Scientist: The target is a UPF0033 domain-containing protein from Alkalibaculum sporogenes, possibly just one domain of it. The site is mostly strands, and the binder is a nanobody, numbered sequentially along its chain.

Target sequence: MYKMANIKTLNLYDERCTPILTKTIKELSYMNTNDVLVLNTDNHCALKKVRNLCEERGYHVEIEKLGINDMRYTIRV

Starting nanobody: QVQLQESGGGLVQPGGSLRLSCAASGSISSIRLTGWYRQAPGKQREQVATIFNDGVTAYADSVKGRFTISRDNAKNTVYLQMNSLKPEDTAVYYCNALALLLSGSLESSWGQGTQVTVSS

What holds them together?

Colleague: The structures and binding changes are all computed, not measured. Binder Tyr59 pairs its backbone with target Ala5 and Ile7, while the neighbouring CDR2 residues lie against target Asn34, Val36 and Arg76. CDR1 and CDR3 face the target's acidic Glu62 and Glu64.

Scientist: Binder Ala58 sits against target Ala5, Ile7 and Val36, and Leu106 against target Glu62. Is it correct that Ala58 to Gly with Leu106 to Tyr outperforms the starting design?

Colleague: No, it is predicted to underperform, with no reliable pose. Glycine may loosen the paired strand, or tyrosine may fit poorly, but the effects can't be separated.

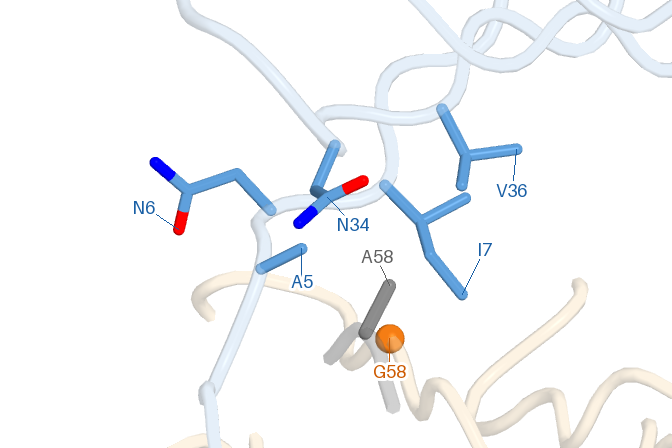
Ala58 to Gly near target Ala5, Ile7 and Val36, with the old side chain gray, the new one orange and target residues blue. Throughout, dashed lines are the polar contacts of just the one model drawn; the text follows the consensus of the predictions, so the two can differ.

Scientist: Binder Phe52 rests on target Val36 and Arg76. Does Phe52 to Trp gain or lose affinity?

Colleague: It loses a great deal of predicted affinity. Its placement is uncertain, but the larger ring may not fit there.

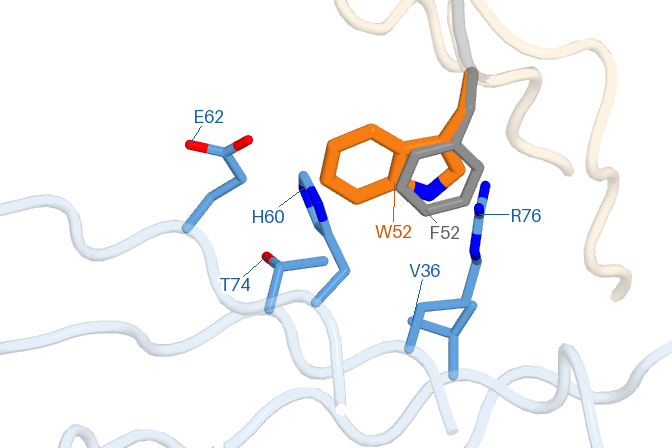
Phe52 to Trp, laid onto the earlier pose, near target Val36 and Arg76.

Scientist: In CDR1, Arg32 forms a salt bridge with target Glu62, which Leu33 only grazes. Would Arg32 to Leu with Leu33 to Pro outcompete the starting design?

Colleague: No, it would be expected to lose badly, and no dependable pose emerges. Leucine removes the charge and proline constrains the backbone, so either could be responsible.

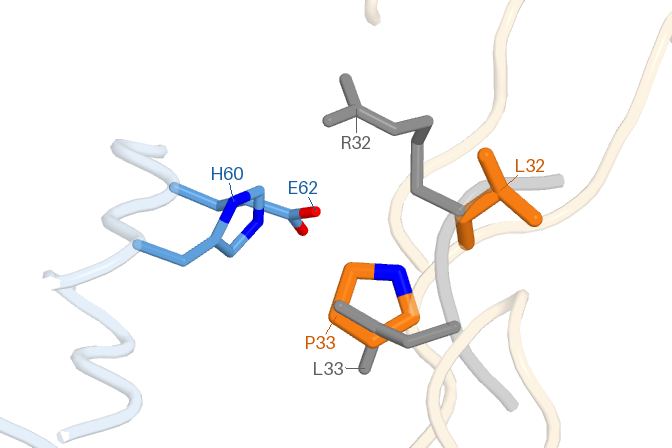
Arg32 to Leu and Leu33 to Pro near target His60 and Glu62.

Scientist: Take Leu33 alone, with its glancing contact. Does Leu33 to Tyr outperform the starting design?

Colleague: Predicted performance is on par, so leucine stays. Tyrosine lies against target Glu62 and Thr74 and hydrogen-bonds to Glu64. However, binder Ala58 loses target Val36 and binder Leu106 loses target Glu62, which may cancel the gains.

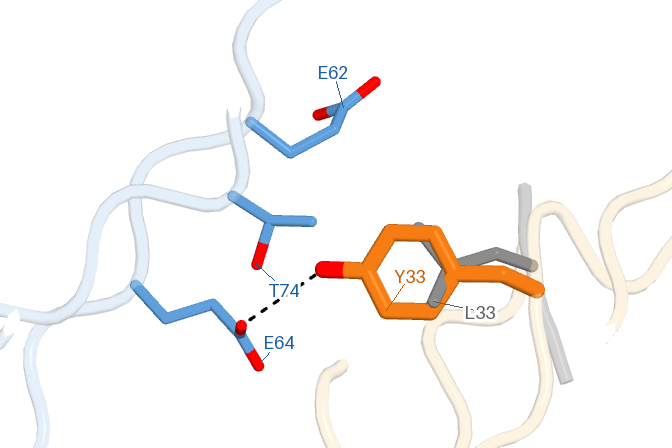
Leu33 to Tyr near target Glu62, Glu64 and Thr74.

Scientist: Besides pairing its backbone, binder Tyr59 touches target Met4. What does Tyr59 to Arg do to affinity?

Colleague: It gains predicted affinity and becomes the best design so far. Arginine keeps those contacts and hydrogen-bonds to target Asn6. Binder Thr57 now meets target Met4 and pairs with Ala5, while binder Lys64 gives up Met4 and its hydrogen bond to Asn6. The new bond and longer strand pairing probably outweigh that loss.

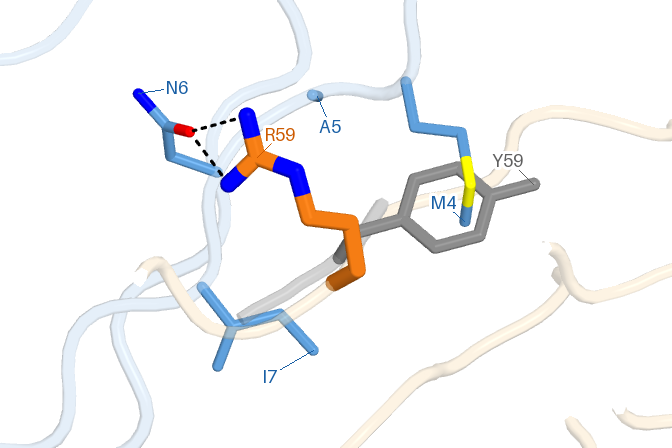
Tyr59 to Arg beside target Met4, Ala5, Asn6 and Ile7.

Scientist: With Arg59 touching target Met4 and Asn6, would Arg59 to Lys outcompete that design?

Colleague: No, it would plausibly lose, and the model can't place it with confidence. Positive charge alone seems insufficient. Arginine's reach and flat, hydrogen-bonding tip may be what matter.

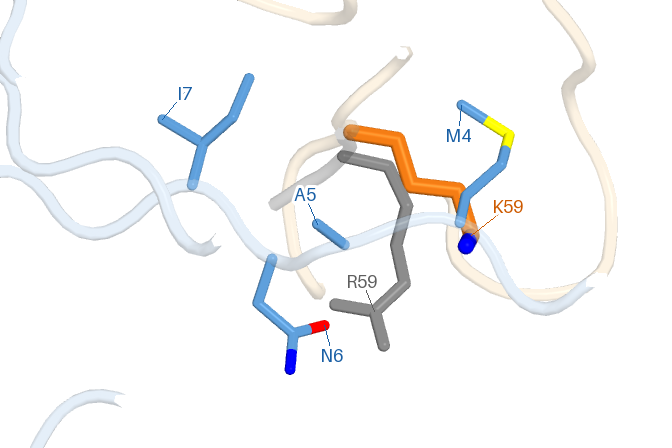
Arg59 to Lys beside target Met4 and Asn6.

Scientist: Back to binder Arg32 and its salt bridge with target Glu62. Does Arg32 to Ser outperform the best design so far?

Colleague: No, it is predicted to fall far short, without a trustworthy pose. Serine is short and neutral, so this suggests that arginine's length or charge is useful near the glutamate.

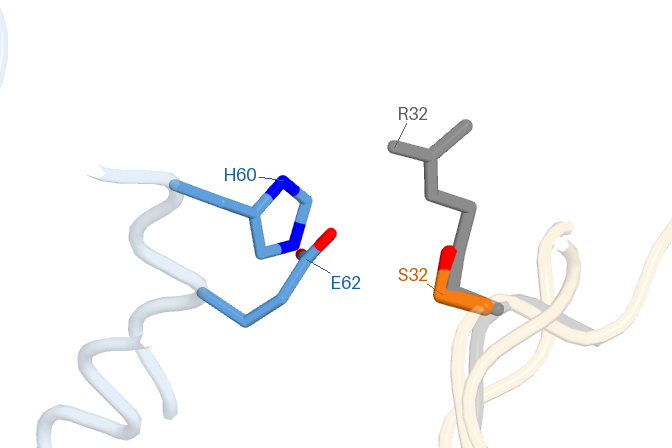
Arg32 to Ser near target His60 and Glu62.

Scientist: Binder Ala58 nestles among target Ala5, Ile7 and Val36. Does Ala58 to Val gain or lose affinity?

Colleague: It loses affinity in the model. Valine touches the same residues, but the pose shifts. Binder Thr57 loses target Met4 and Ala5, and binder Arg59 loses its hydrogen bond to target Asn6. The branched side chain probably pushes the strands apart.

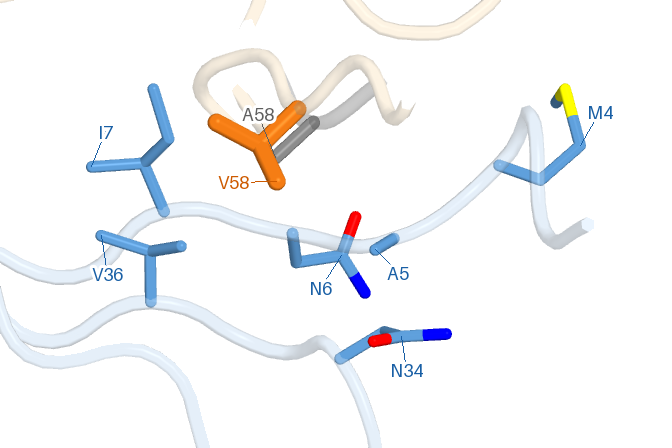
Ala58 to Val near target Ala5, Ile7 and Val36.

Scientist: Would Arg59 to Asp, replacing the side chain that meets target Met4 and Asn6, outcompete the best design so far?

Colleague: No, it would be expected to lose. The backbone pairing survives, but aspartate reaches neither residue. Binder Lys64 bonds to target Asn6 instead, while binder Gln47 loses target Ile7 and binder Thr57 loses target Met4. Aspartate is probably too short to cover this patch.

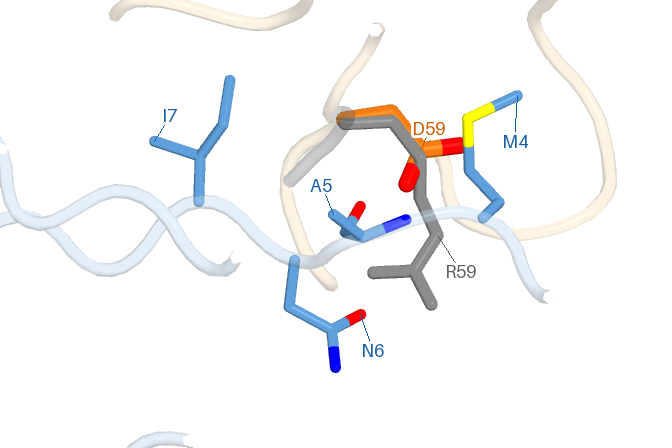
Arg59 to Asp beside target Met4, Ala5, Asn6 and Ile7.

Scientist: Binder Thr57 touches target Met4 and pairs with Ala5. In CDR3, Leu98 lies against target Glu62 and Glu64. Does Thr57 to Arg with Leu98 to Phe outperform the best design so far?

Colleague: Yes, it is predicted to, and both substitutions carry forward. Each keeps its predecessor's partners. Binder Trp110 gains a hydrogen bond to target Glu64, while binder Arg32 loses its salt bridge, so that bridge isn't indispensable. The larger side chains may cover the surface better, but neither can be credited alone.

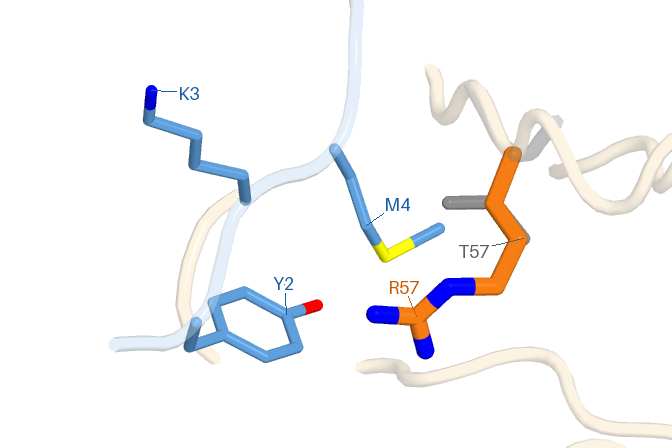
Thr57 to Arg near target Tyr2, Lys3 and Met4.

Scientist: In this new background, Ala58 still touches target Ala5, Ile7 and Val36. How does affinity change with Ala58 to Val?

Colleague: Predicted affinity drops sharply. Valine keeps the same partners, so the contacts don't explain the loss, though crowding is possible.

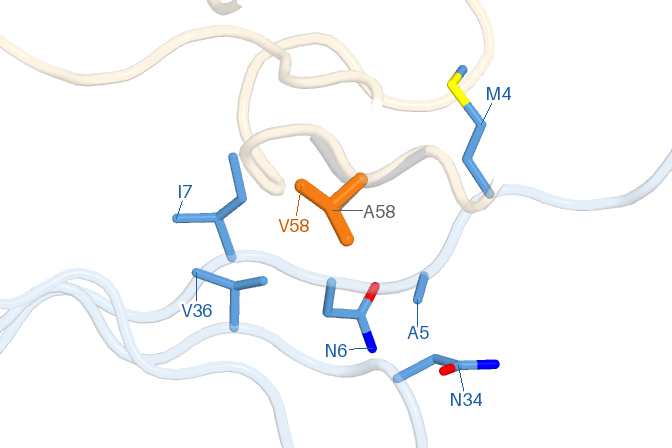
Ala58 to Val near target Ala5, Ile7 and Val36.

Scientist: Would Ala58 to Ile, in that same spot, outcompete the best design so far?

Colleague: No, it would be expected to lose heavily, and its pose is unresolved. Isoleucine is branched like valine and larger, which fits the idea of limited room.

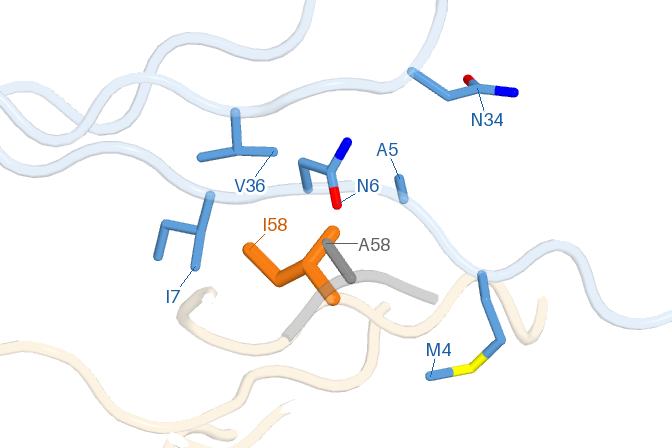
Ala58 to Ile near target Ala5, Ile7 and Val36.

Scientist: Binder Asn96 in CDR3 hydrogen-bonds to target Arg72. Is it correct that Asn96 to Asp outperforms the best design so far?

Colleague: Yes, by a large predicted margin, and it carries forward. The hydrogen bond becomes a salt bridge. Binder Arg32 regains its bridge to target Glu62, and binder Leu33 reaches target Thr74, although binder Tyr37 loses target Arg72 and binder Trp110 loses its bond to target Glu64. Aspartate probably helps by supplying a complementary charge with almost no change in shape.

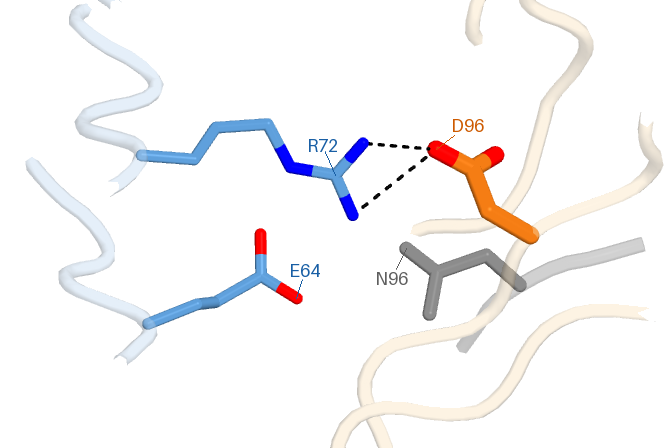
Asn96 to Asp near target Glu64 and Arg72.

Scientist: Binder Arg59 still touches target Met4 and bonds to Asn6. Does reverting Arg59 to Tyr gain or lose affinity?

Colleague: It loses much of its predicted affinity. Tyrosine keeps Met4 and the backbone pairing but leaves Asn6 to binder Lys64. Farther away, binder Arg32 and Leu33 lose packing against target Glu62. Arginine's own bond to Asn6 may help seat the whole nanobody.

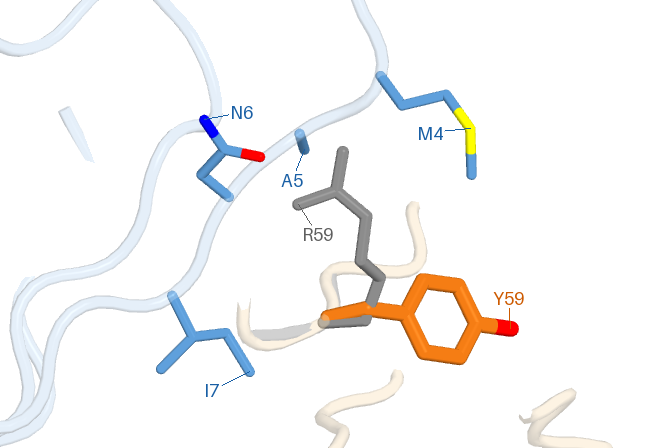
Arg59 to Tyr beside target Met4 and Asn6.

Scientist: Binder Phe52 now lies against target Val36, Thr74 and Arg76. Would Phe52 to Ile outcompete the best design so far?

Colleague: No, it is predicted to trail far behind, with no convincing pose. Since tryptophan also fares badly, the site seems to favor a flat ring of phenylalanine's size over hydrophobicity alone.

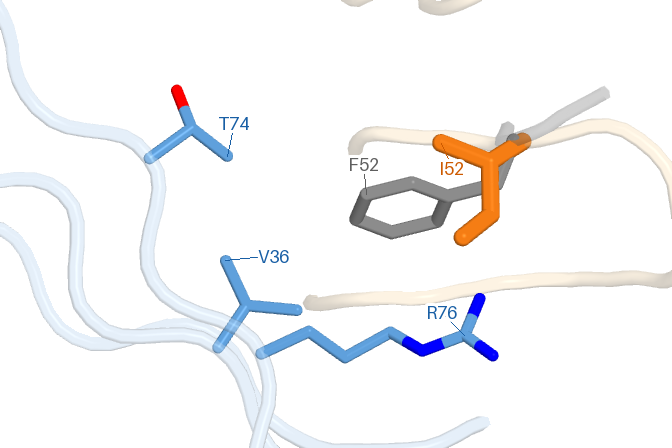
Phe52 to Ile, laid onto the earlier pose, near target Val36, Thr74 and Arg76.

Scientist: Binder Ala58 now contacts target Ala5 and Ile7. Does Ala58 to Leu outperform the best design so far?

Colleague: No, predicted binding is far weaker and the placement is uncertain. Leucine branches farther from the backbone than valine or isoleucine, so bulk itself is the likely problem.

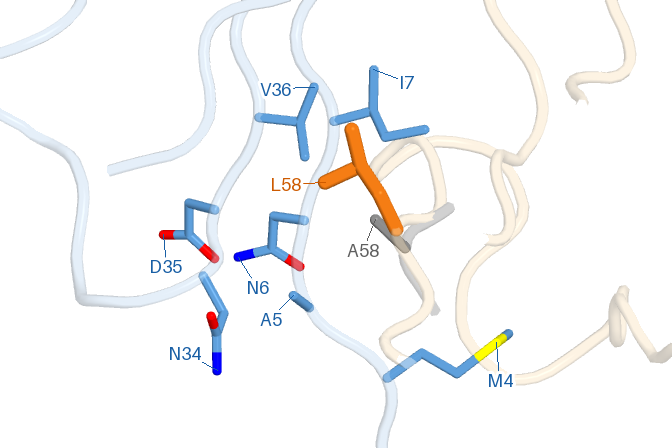
Ala58 to Leu, laid onto the earlier pose, near target Ala5, Ile7 and Val36.

Scientist: Binder Phe98 covers target Glu62 and Glu64, and binder Ser108 hydrogen-bonds to Glu64. What happens to affinity with Phe98 to Val and Ser108 to Lys?

Colleague: The model shows a large loss. Valine touches only Glu62. Lysine makes a salt bridge with Glu64 but comes close to positively charged target Arg72. Binder Arg32 and Leu33 also lose some packing. Reduced coverage, repulsion or both could outweigh the new bridge.

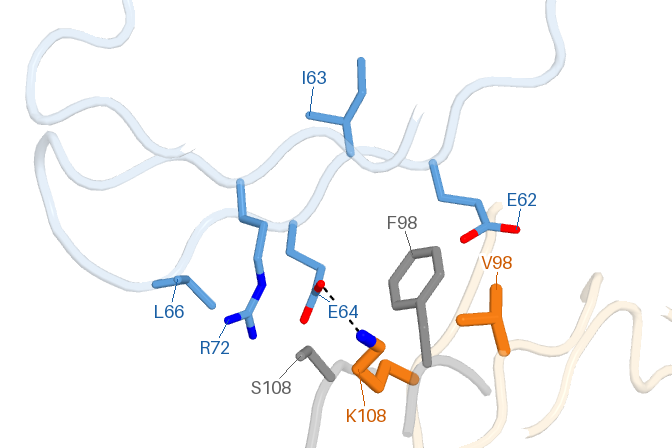
Ser108 to Lys and Phe98 to Val near target Glu62, Glu64 and Arg72.

Scientist: At those same positions facing the glutamates, would Phe98 to Ala with Ser108 to Tyr outcompete the best design so far?

Colleague: No, it would be expected to lose by a wide margin. Alanine hardly reaches target Glu64. Tyrosine spreads over target Glu64, Leu66 and Arg72 but lacks serine's hydrogen bond. New contacts from binder Gln47 and Leu106 apparently don't compensate, and the blame can't be divided between the substitutions.

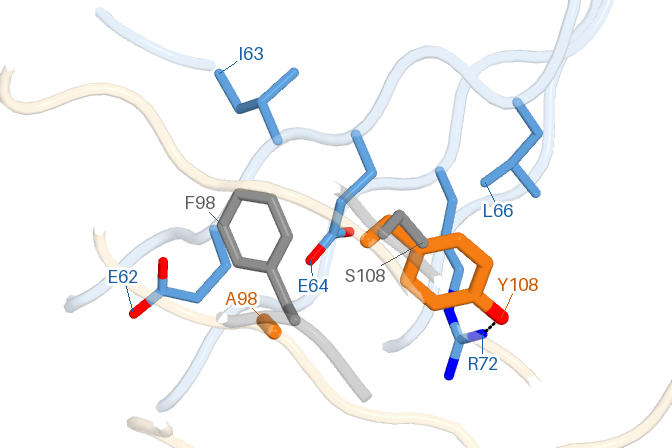
Ser108 to Tyr and Phe98 to Ala near target Glu62, Glu64, Leu66 and Arg72.

Scientist: Take binder Ser108 alone, with its bond to target Glu64. Does Ser108 to Asp outperform the best design so far?

Colleague: No, it underperforms greatly in the prediction. Aspartate still touches Glu64, but the hydrogen bond is gone, and contacts rearrange in CDR1 and the framework. Placing an acid beside a glutamate, where a hydroxyl could donate a bond, is the likely cost.

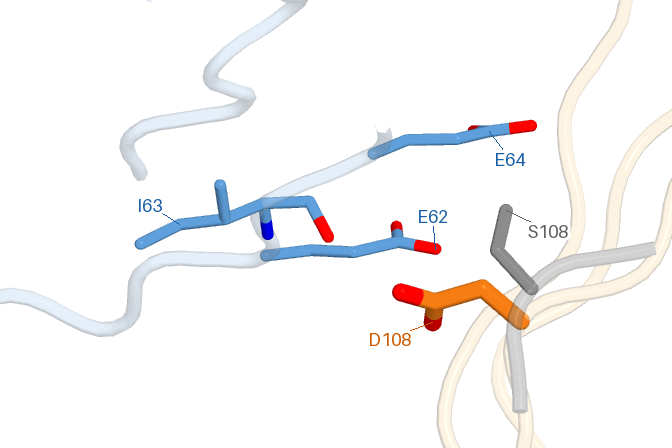
Ser108 to Asp, with the old binder laid onto the new pose, near target Glu62 and Glu64.

Scientist: Which design is best overall?

Colleague: The one combining Thr57 to Arg, Tyr59 to Arg, Asn96 to Asp and Leu98 to Phe. It is predicted to bind far better than the start, with a confidently modelled interface.

Final nanobody: QVQLQESGGGLVQPGGSLRLSCAASGSISSIRLTGWYRQAPGKQREQVATIFNDGVRARADSVKGRFTISRDNAKNTVYLQMNSLKPEDTAVYYCDAFALLLSGSLESSWGQGTQVTVSS

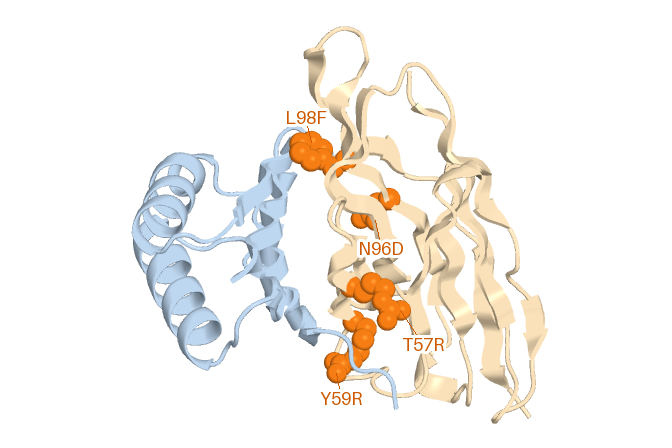
The final complex, with the target pale blue, the binder pale orange and side chains that differ from the start as orange spheres.

Scientist: So what does this target want from a binder?

Colleague: The predictions favor a CDR2 strand paired with target Ala5 and Ile7, with a small alanine at binder position 58 and arginine at 59 to reach target Met4 and Asn6. They favor phenylalanine at binder position 52, against target Val36, Thr74 and Arg76.

Elsewhere they favor matched polar partners: binder Asp96 for target Arg72, binder Arg32 for target Glu62, and the small hydroxyl of binder Ser108 for target Glu64. Binder Arg57 and Phe98 are supported only as a pair. The modelled salt bridges from binder Asp54 to target Arg76 and binder Arg45 to target Asp70 are untested by substitution.

On the binder, the predictions argue against extra bulk at 58, a differently shaped side chain at 52, replacing arginine at 32 or 59, an acid at 108, and shrinking 98 while enlarging 108.